# Editing a helical minibinder against archaeal RNA polymerase subunit F

The target is subunit F of the archaeal DNA-directed RNA polymerase, which pairs with subunit E to form the enzyme's stalk. Its binding site is mostly helical, with nonpolar side chains bordered by charged ones and by stretches of loop.

Target sequence: MVITEETPITMAEVAALAGDSDREKEIKVFIKKFVKMDAKKAKEMSDELKALDLIKLKDAYIVKIVDFMPEDASELNKVVSEVSLDQEEINKILDVVKKY

Starting minibinder, with 85 residues in four helices: NKKEIIMLLALKEFMLLQIERLFGKDPEKFIEVVKSAMKIFGGDDEEILKQGEKVVEKKDEKELKKLRKMMKKKMDKEIEKLKNQ

This is the structural model for those sequences.
């Protein structure tokens, strides 16, 4: 049986799950270096993105946006590549991300 | 085992986005992501490291796409190994 899974968890959640194997220690080192958003701010941004009430903006996309913090429409489109966002939707999302 | 697979799936997506962002902006961090990916996903790979250095040197989107494919293939292979253990 082949299992395909989408990834529903944030980098902060990955860091919390990681144990003490050599691989898991390297995961923690990477996240500490490349992920700047703490859990409190990540929740605040997530709540603001949900509050936009955009039907296309599913929870999985919100997780990716919080982790990656896209800086412009080009980056945002790479994060949410499976949906077509109009300009108003893009602006609303980027305005939230810019606050953090 | 399930925990590890979930973590690697999330890391794969994040790391591939990071090399896209860092391309042309921060070559030192770009290479760090490539090296971290090899350490996390099955160990050193001279061909991937050489390709990463070529991307930094040439600043060429074609070479970036090639690197991305090579990294994704290695990542998917390691995840599949864990699923079969």
């Amino acid at each position: 049986m082949v299992i395909t899974e989408e990834t529903p968890i944030t980098m902060a959640e990955v860091a919390a799950l990681a144990g003490d194997s050599d691989r898991e220690k390297e995961i923690k080192v990477f996240i500490k270096k490349f992920v700047k958003m703490d859990a409190k701010k990540a929740k605040e941004m997530s709540d603001e993105l949900k509050a936009l009430d955009l039907i296309k903006l599913k929870d999985a996309y919100i997780v990716k946006i919080v982790d990656f913090m896209p800086e412009d429409a080009s980056e945002l489109n790479k994060v949410v590549s499976e949906v077509s966002l109009d300009q108003e939707e893009i602006n609303k999302i980027l305005d939230v991300v810019k606050k953090y | 085992n399930k925990k590890e697979i979930i973590m690697l799936l999330a890391l794969k997506e994040f790391m591939l986005l990071q090399i896209e962002r860092l391309f042309g902006k921060d070559p030192e961090k770009f290479i760090e992501v490539v090296k971290s990916a090899m350490k996390i996903f099955g160990g050193d790979d001279e061909e991937i490291l050489k390709q990463g250095e070529k991307v930094v040197e040439k600043k060429d989107e074609k070479e970036l796409k090639k690197l991305r494919k090579m990294m994704k293939k290695k990542m998917d292979k390691e995840i599949e190994k864990l699923k079969n253990q």

All structures and effects on binding described here are computed, so they are plausible estimates rather than measurements.

Target residues are always labelled as such, and all others belong to the binder. At the start, binder helix 1 runs from target L17 and R23, past target M11 and F30, to target F68. Helix 2 lies against target E26, I27, F30 and F34. Each variant is made from the best design so far and compared with it.

## Helices 2 and 4, beside target F30 and R23

With S36A and A37V in helix 2, predicted binding appears unaffected. S36 only grazes target E26 and F30, while alanine, lacking the hydroxyl, rests against the target F30 ring. Position 37 has no lasting contact with the target in either form. Neither edit is kept.

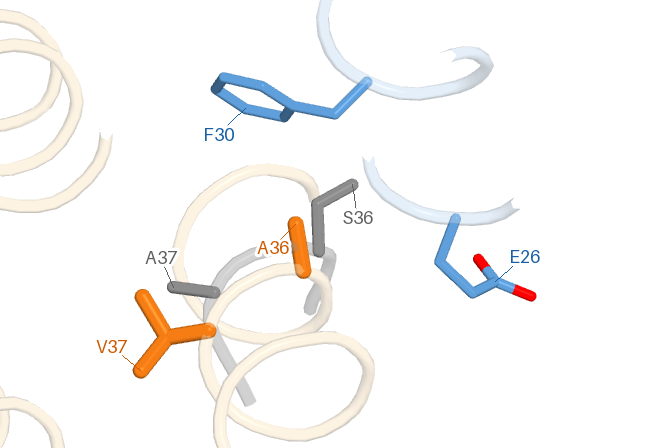
S36A and A37V near target E26 and F30, with old side chains in gray, new ones in orange and target residues in blue. Throughout, dashed lines are the polar contacts of just the one model drawn; the text follows the consensus of the predictions, so the two can differ.

The L82M variant is expected to bind about as well as the best design so far. Leucine and the more flexible methionine both just brush target R23 from helix 4, so the exchange probably alters little at the interface. L82 stays.

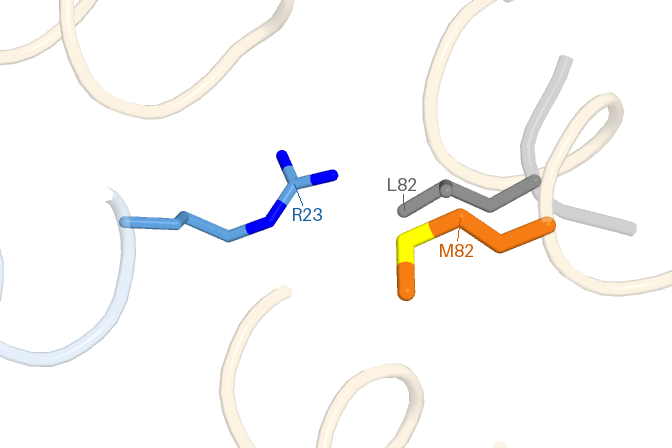
L82M beside target R23.

## Along helix 1 and its flanks

In modelled binding, the variant with R21K and L82R is unchanged. On helix 1, R21 lies against target F68, hydrogen-bonds to the backbone of target F68 and M69, and forms a salt bridge with target E75. Lysine retains only the interactions with target F68. R82 puts a positive charge near target R23, which I40 now contacts. The wider polar network of R21 may be dispensable, but neither edit is adopted.

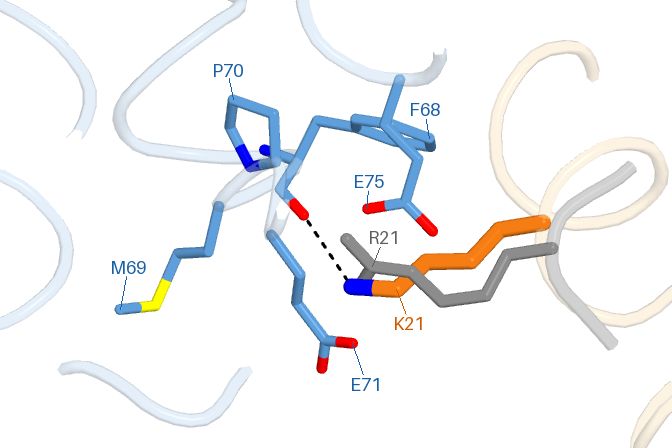
R21K with target F68, M69 and E75.

In the presence of I5V and L82V, computed binding appears much the same. Both edits shorten a peripheral nonpolar side chain. Position 5, on helix 1, has no stable target contact before or after, and position 82 still only skims target R23. The starting design stands.

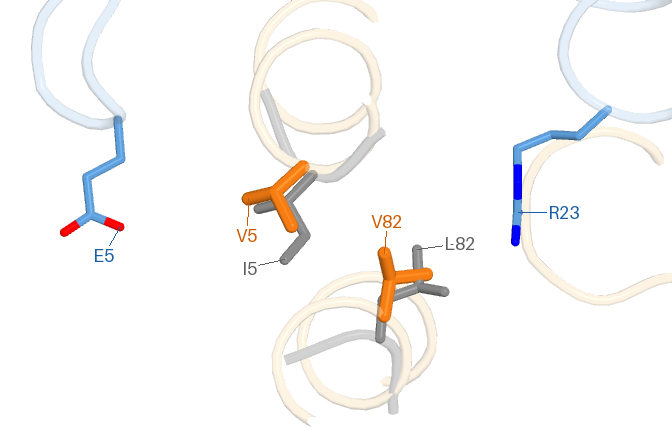
L82V and I5V with target R23 and E5.

The variant carrying M7R and K25Y is predicted to bind about as avidly as the best design so far. M7 sits among target V14, L17, A18 and E24. Arginine lays its long stem against target I9, V14 and L17 and pairs with target E24, while neighboring K3 loses its hold on target L17 and E24, so gains and losses may cancel. In the loop after helix 1, Y25 gives up the faint contact of K25 with target E75. Both edits are dropped.

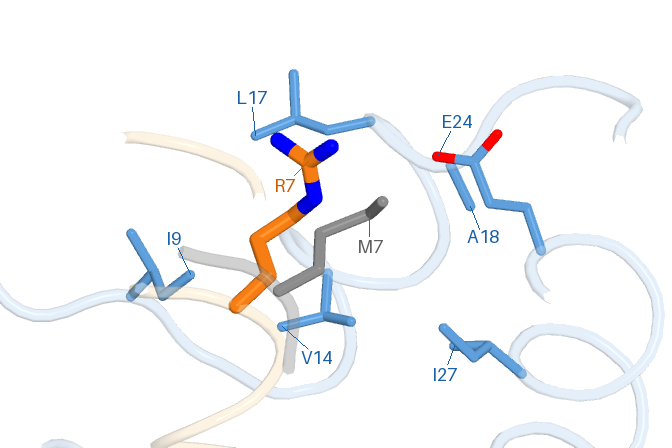
M7R among target I9, V14, L17, A18 and E24.

In predicted binding, the variant with L9K and F14H is improved. L9 rests against the acidic target E5, and lysine turns that contact into a salt bridge. Mid-helix, F14 meets target M11, F30, F34, V35 and D67; histidine trades target F34 for target F68 and offers a polar ring beside the aspartate. Q18 also reaches target F68, while M7 leaves target E24. Both edits plausibly suit their acidic neighbors, but their effects cannot be separated here. Both are carried forward.

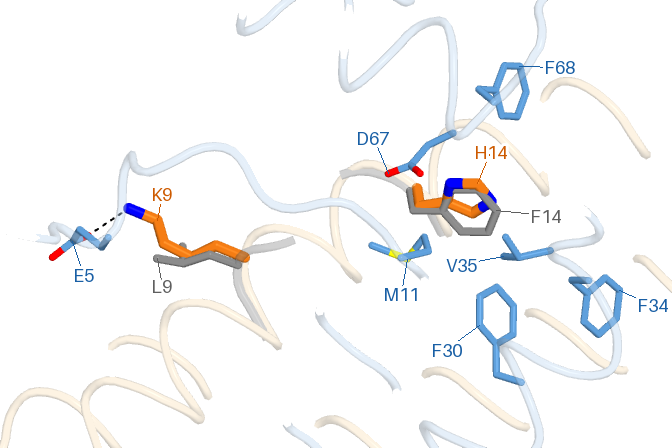
F14H and L9K with target E5, M11, F30, F34, D67 and F68.

With K9L and F23I, modelled binding appears unaffected. The restored leucine loses the salt bridge to target E5, and loop position 23 has no persistent target contact either way. Elsewhere, M7 regains target E24 and L22 meets target F34. The salt bridge alone may therefore not explain the preceding gain, unless these other changes compensate. K9 and F23 remain.

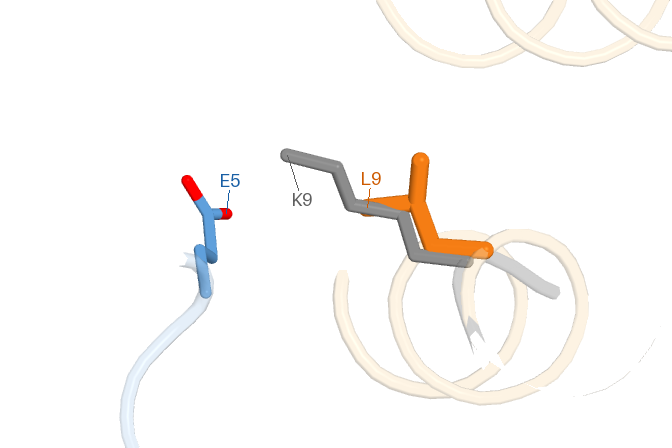
K9L beside target E5.

## The charged rim and the supporting helices

The S36T variant is expected to bind on a par with the best design so far. In that design, S36 hydrogen-bonds to target E26. Threonine, with its extra methyl group, leans on target F30 instead, and E32 settles against target K33 and F34. Trading a polar contact for nonpolar ones seems an even exchange, and serine stays.

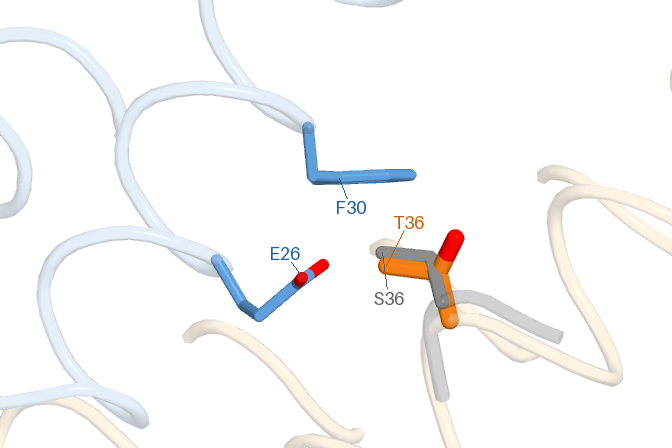
S36T with target E26 and F30.

Binding-wise, the variant with K3E and E20D is predicted to be unchanged. At the start of helix 1, glutamate makes only a glancing contact with target L17, where lysine lies against it. At the other end, aspartate preserves the salt bridge of E20 to target K78 despite its shorter reach. Neither edit is retained.

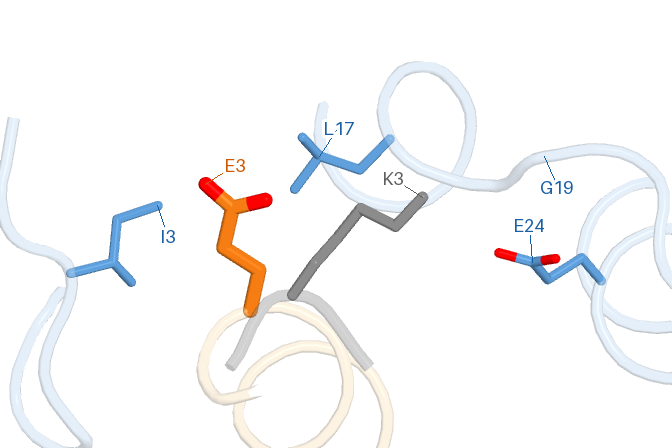
K3E near target I3, L17, G19 and E24.

In the presence of V56A, computed binding appears unaltered. Neither side chain engages the target from this position on helix 3, which probably explains the indifference. V56 is kept.

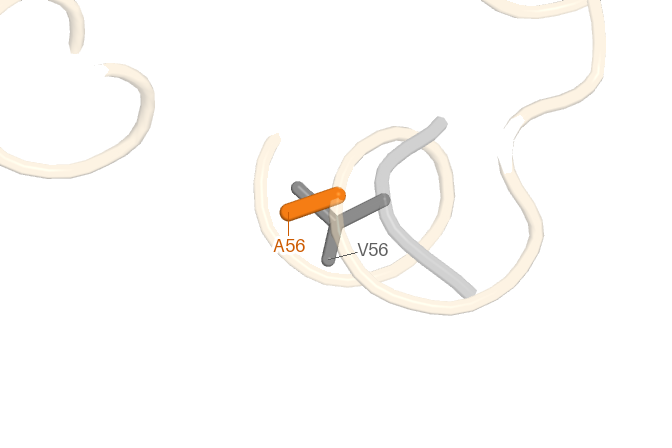
V56A, with no target residue close enough to be drawn.

The E20K variant is predicted to bind more avidly than the best design so far. The charge reversal removes the salt bridge to target K78, and K20 finds no regular partner. L17 shifts from target K78 to target K64, and M7 regains target E24. Meanwhile, E13 loses a salt bridge to target K64, H14 leaves target V35, and K25 approaches the like-charged target K78. Helix 1 may settle more favorably overall, but the contacts do not clearly explain the gain. E20K joins L9K and F14H.

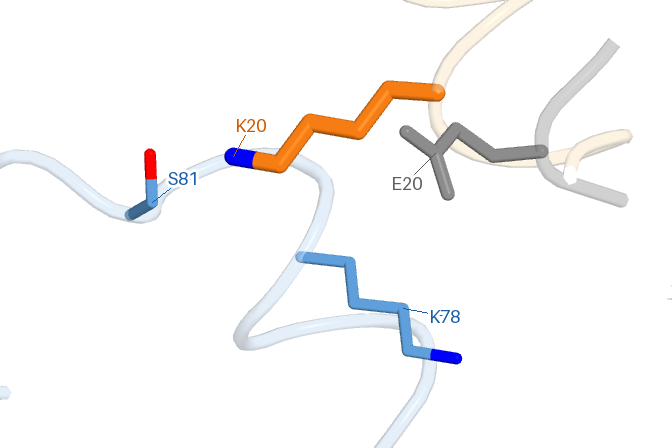
E20K near target K78 and S81.

In modelled binding, the K83Y variant is unchanged. Near the end of helix 4, lysine only just reaches target E5, and tyrosine makes no consistent contact. There seems to be little here for an aromatic ring to cover, and K83 stays.

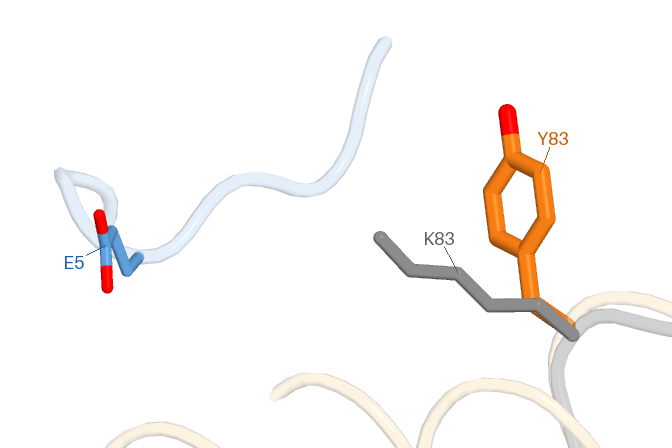
K83Y near target E5.

## The aromatic surface at target F34 and F68, and the edges of the site

With E32M and L82F, predicted binding appears unaffected. On helix 2, methionine keeps the contact of E32 with target F34 but cannot form its salt bridge to target K33. F82 sits more fully against target R23 than leucine does, while E4 and L8 lose their interactions with that arginine. The new contact may merely replace old ones, and both edits are set aside.

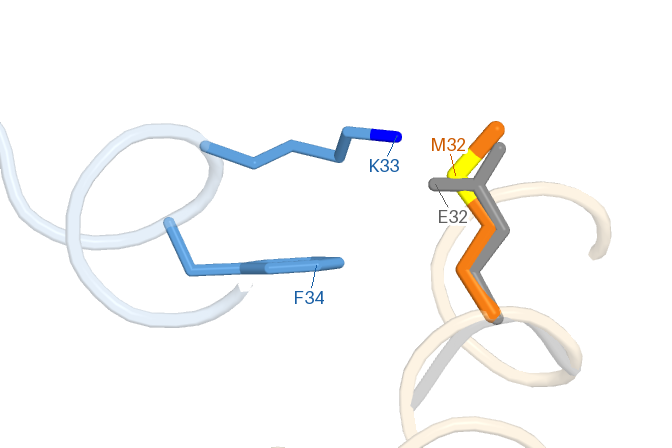
E32M beside target K33 and F34.

The variant with Q18N and K39E is expected to bind about as well as the best design so far. Asparagine, though shorter than glutamine, still reaches target F68. K39 lies along target E26, and glutamate there brings two negative charges together, a mismatch that surrounding water may soften. Neither edit goes forward.

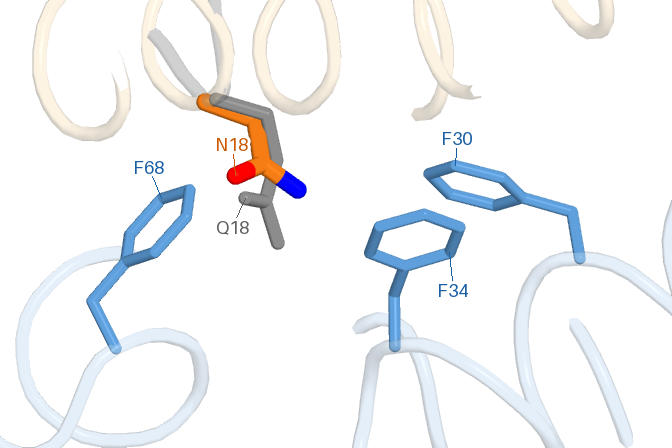
Q18N with target F30, F34 and F68.

In computed binding, the variant with K2R and R21M is improved. Position 2 has no sustained target contact with either side chain. By this stage R21 has lost its early polar bonds and only rests on target F68. Methionine fits against target F68, E75, K78 and V79, and H14 gains a hydrogen bond to target D67. A flexible, uncharged side chain plausibly suits a patch made of a ring, a valine and the stems of charged residues. That makes R21M the likelier contributor, although it is not tested alone. Both edits are kept.

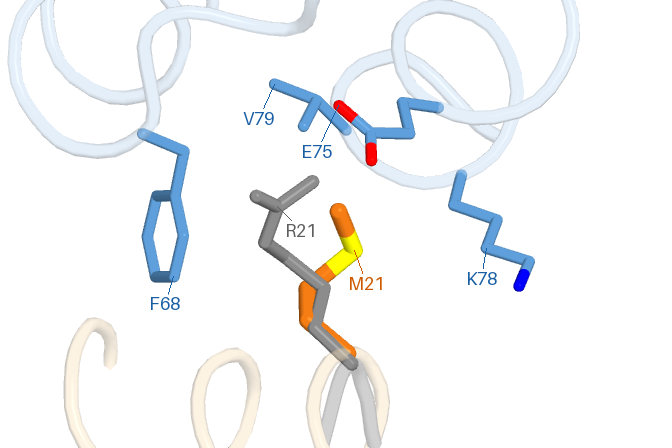
R21M among target F68, E75, K78 and V79.

In the presence of K9Y and L82F, modelled binding appears much the same. Tyrosine gives up the salt bridge to target E5 but lies across target E5 and E6, while I6 moves from target I3 and T4 to target I9. This time F82 only grazes target R23, and L8 again loses that contact. Neither edit is adopted.

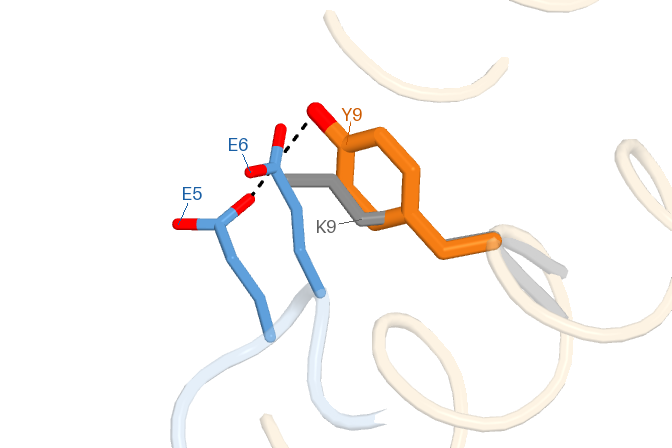
K9Y beside target E5 and E6.

The variant with H14F and S36A is predicted to bind about as avidly as the best design so far. Phenylalanine keeps the contacts with target M11, F30, D67 and F68 and adds target V35, but cannot hydrogen-bond to target D67. Alanine again rests on target F30, which serine only skims. Added nonpolar contact may offset the lost bond. H14 and S36 remain.

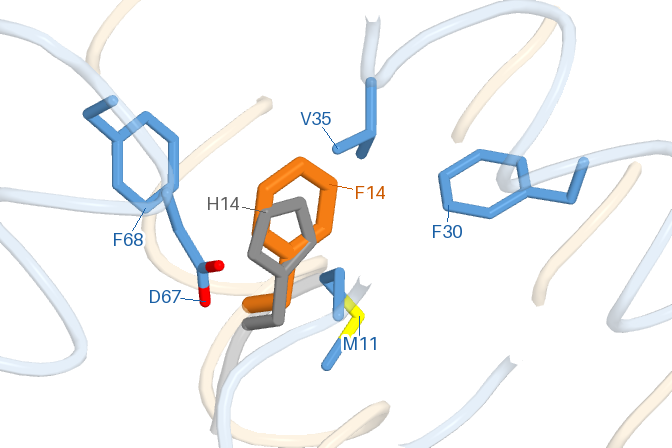
H14F among target M11, F30, V35, D67 and F68.

## The whole interface

The best design overall carries K2R, L9K, F14H, E20K and R21M. It is predicted to bind far better than the starting design, and its interface is modelled with confidence.

Final sequence: NRKEIIMLKALKEHMLLQIKMLFGKDPEKFIEVVKSAMKIFGGDDEEILKQGEKVVEKKDEKELKKLRKMMKKKMDKEIEKLKNQ

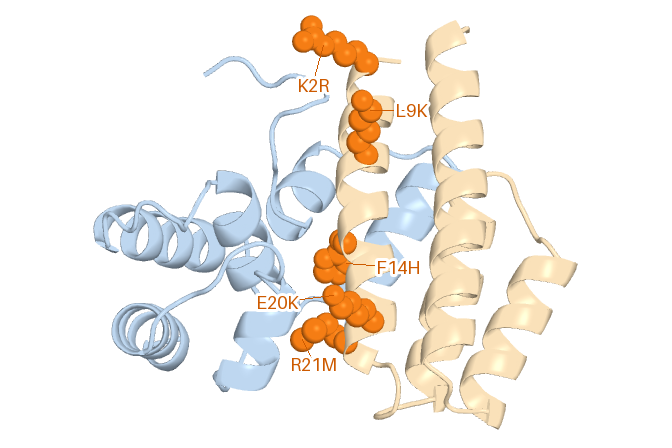
The final complex, with the target in pale blue, the binder in pale orange and side chains that differ from the start as orange spheres.

The predictions favor an interface carried by helix 1 and supported by helix 2. M7, L11 and M15 cover the nonpolar surface around target M11, V14, I27 and F30, helped by V33 and I40, while L17 meets target F68 and V79. At the rim, K3 pairs with target E24, E4 and E78 with target R23, and E32 with target K33. Most of these positions are never edited, so their importance is inferred from the structure.

Near target F68, K78 and V79, the predictions favor nonpolar methionine at position 21, introduced alongside K2R, and lysine over an acid at position 20. They also favor K9 and H14 together over the starting pair, though neither looks indispensable: position 14 accommodates either ring, and position 9 also tolerates leucine or tyrosine.

The main thing to avoid is an acidic side chain at position 20, despite its attractive salt bridge. The edits tried at peripheral positions 36, 82 and 83, or away from the target at position 56, offer no predicted gain.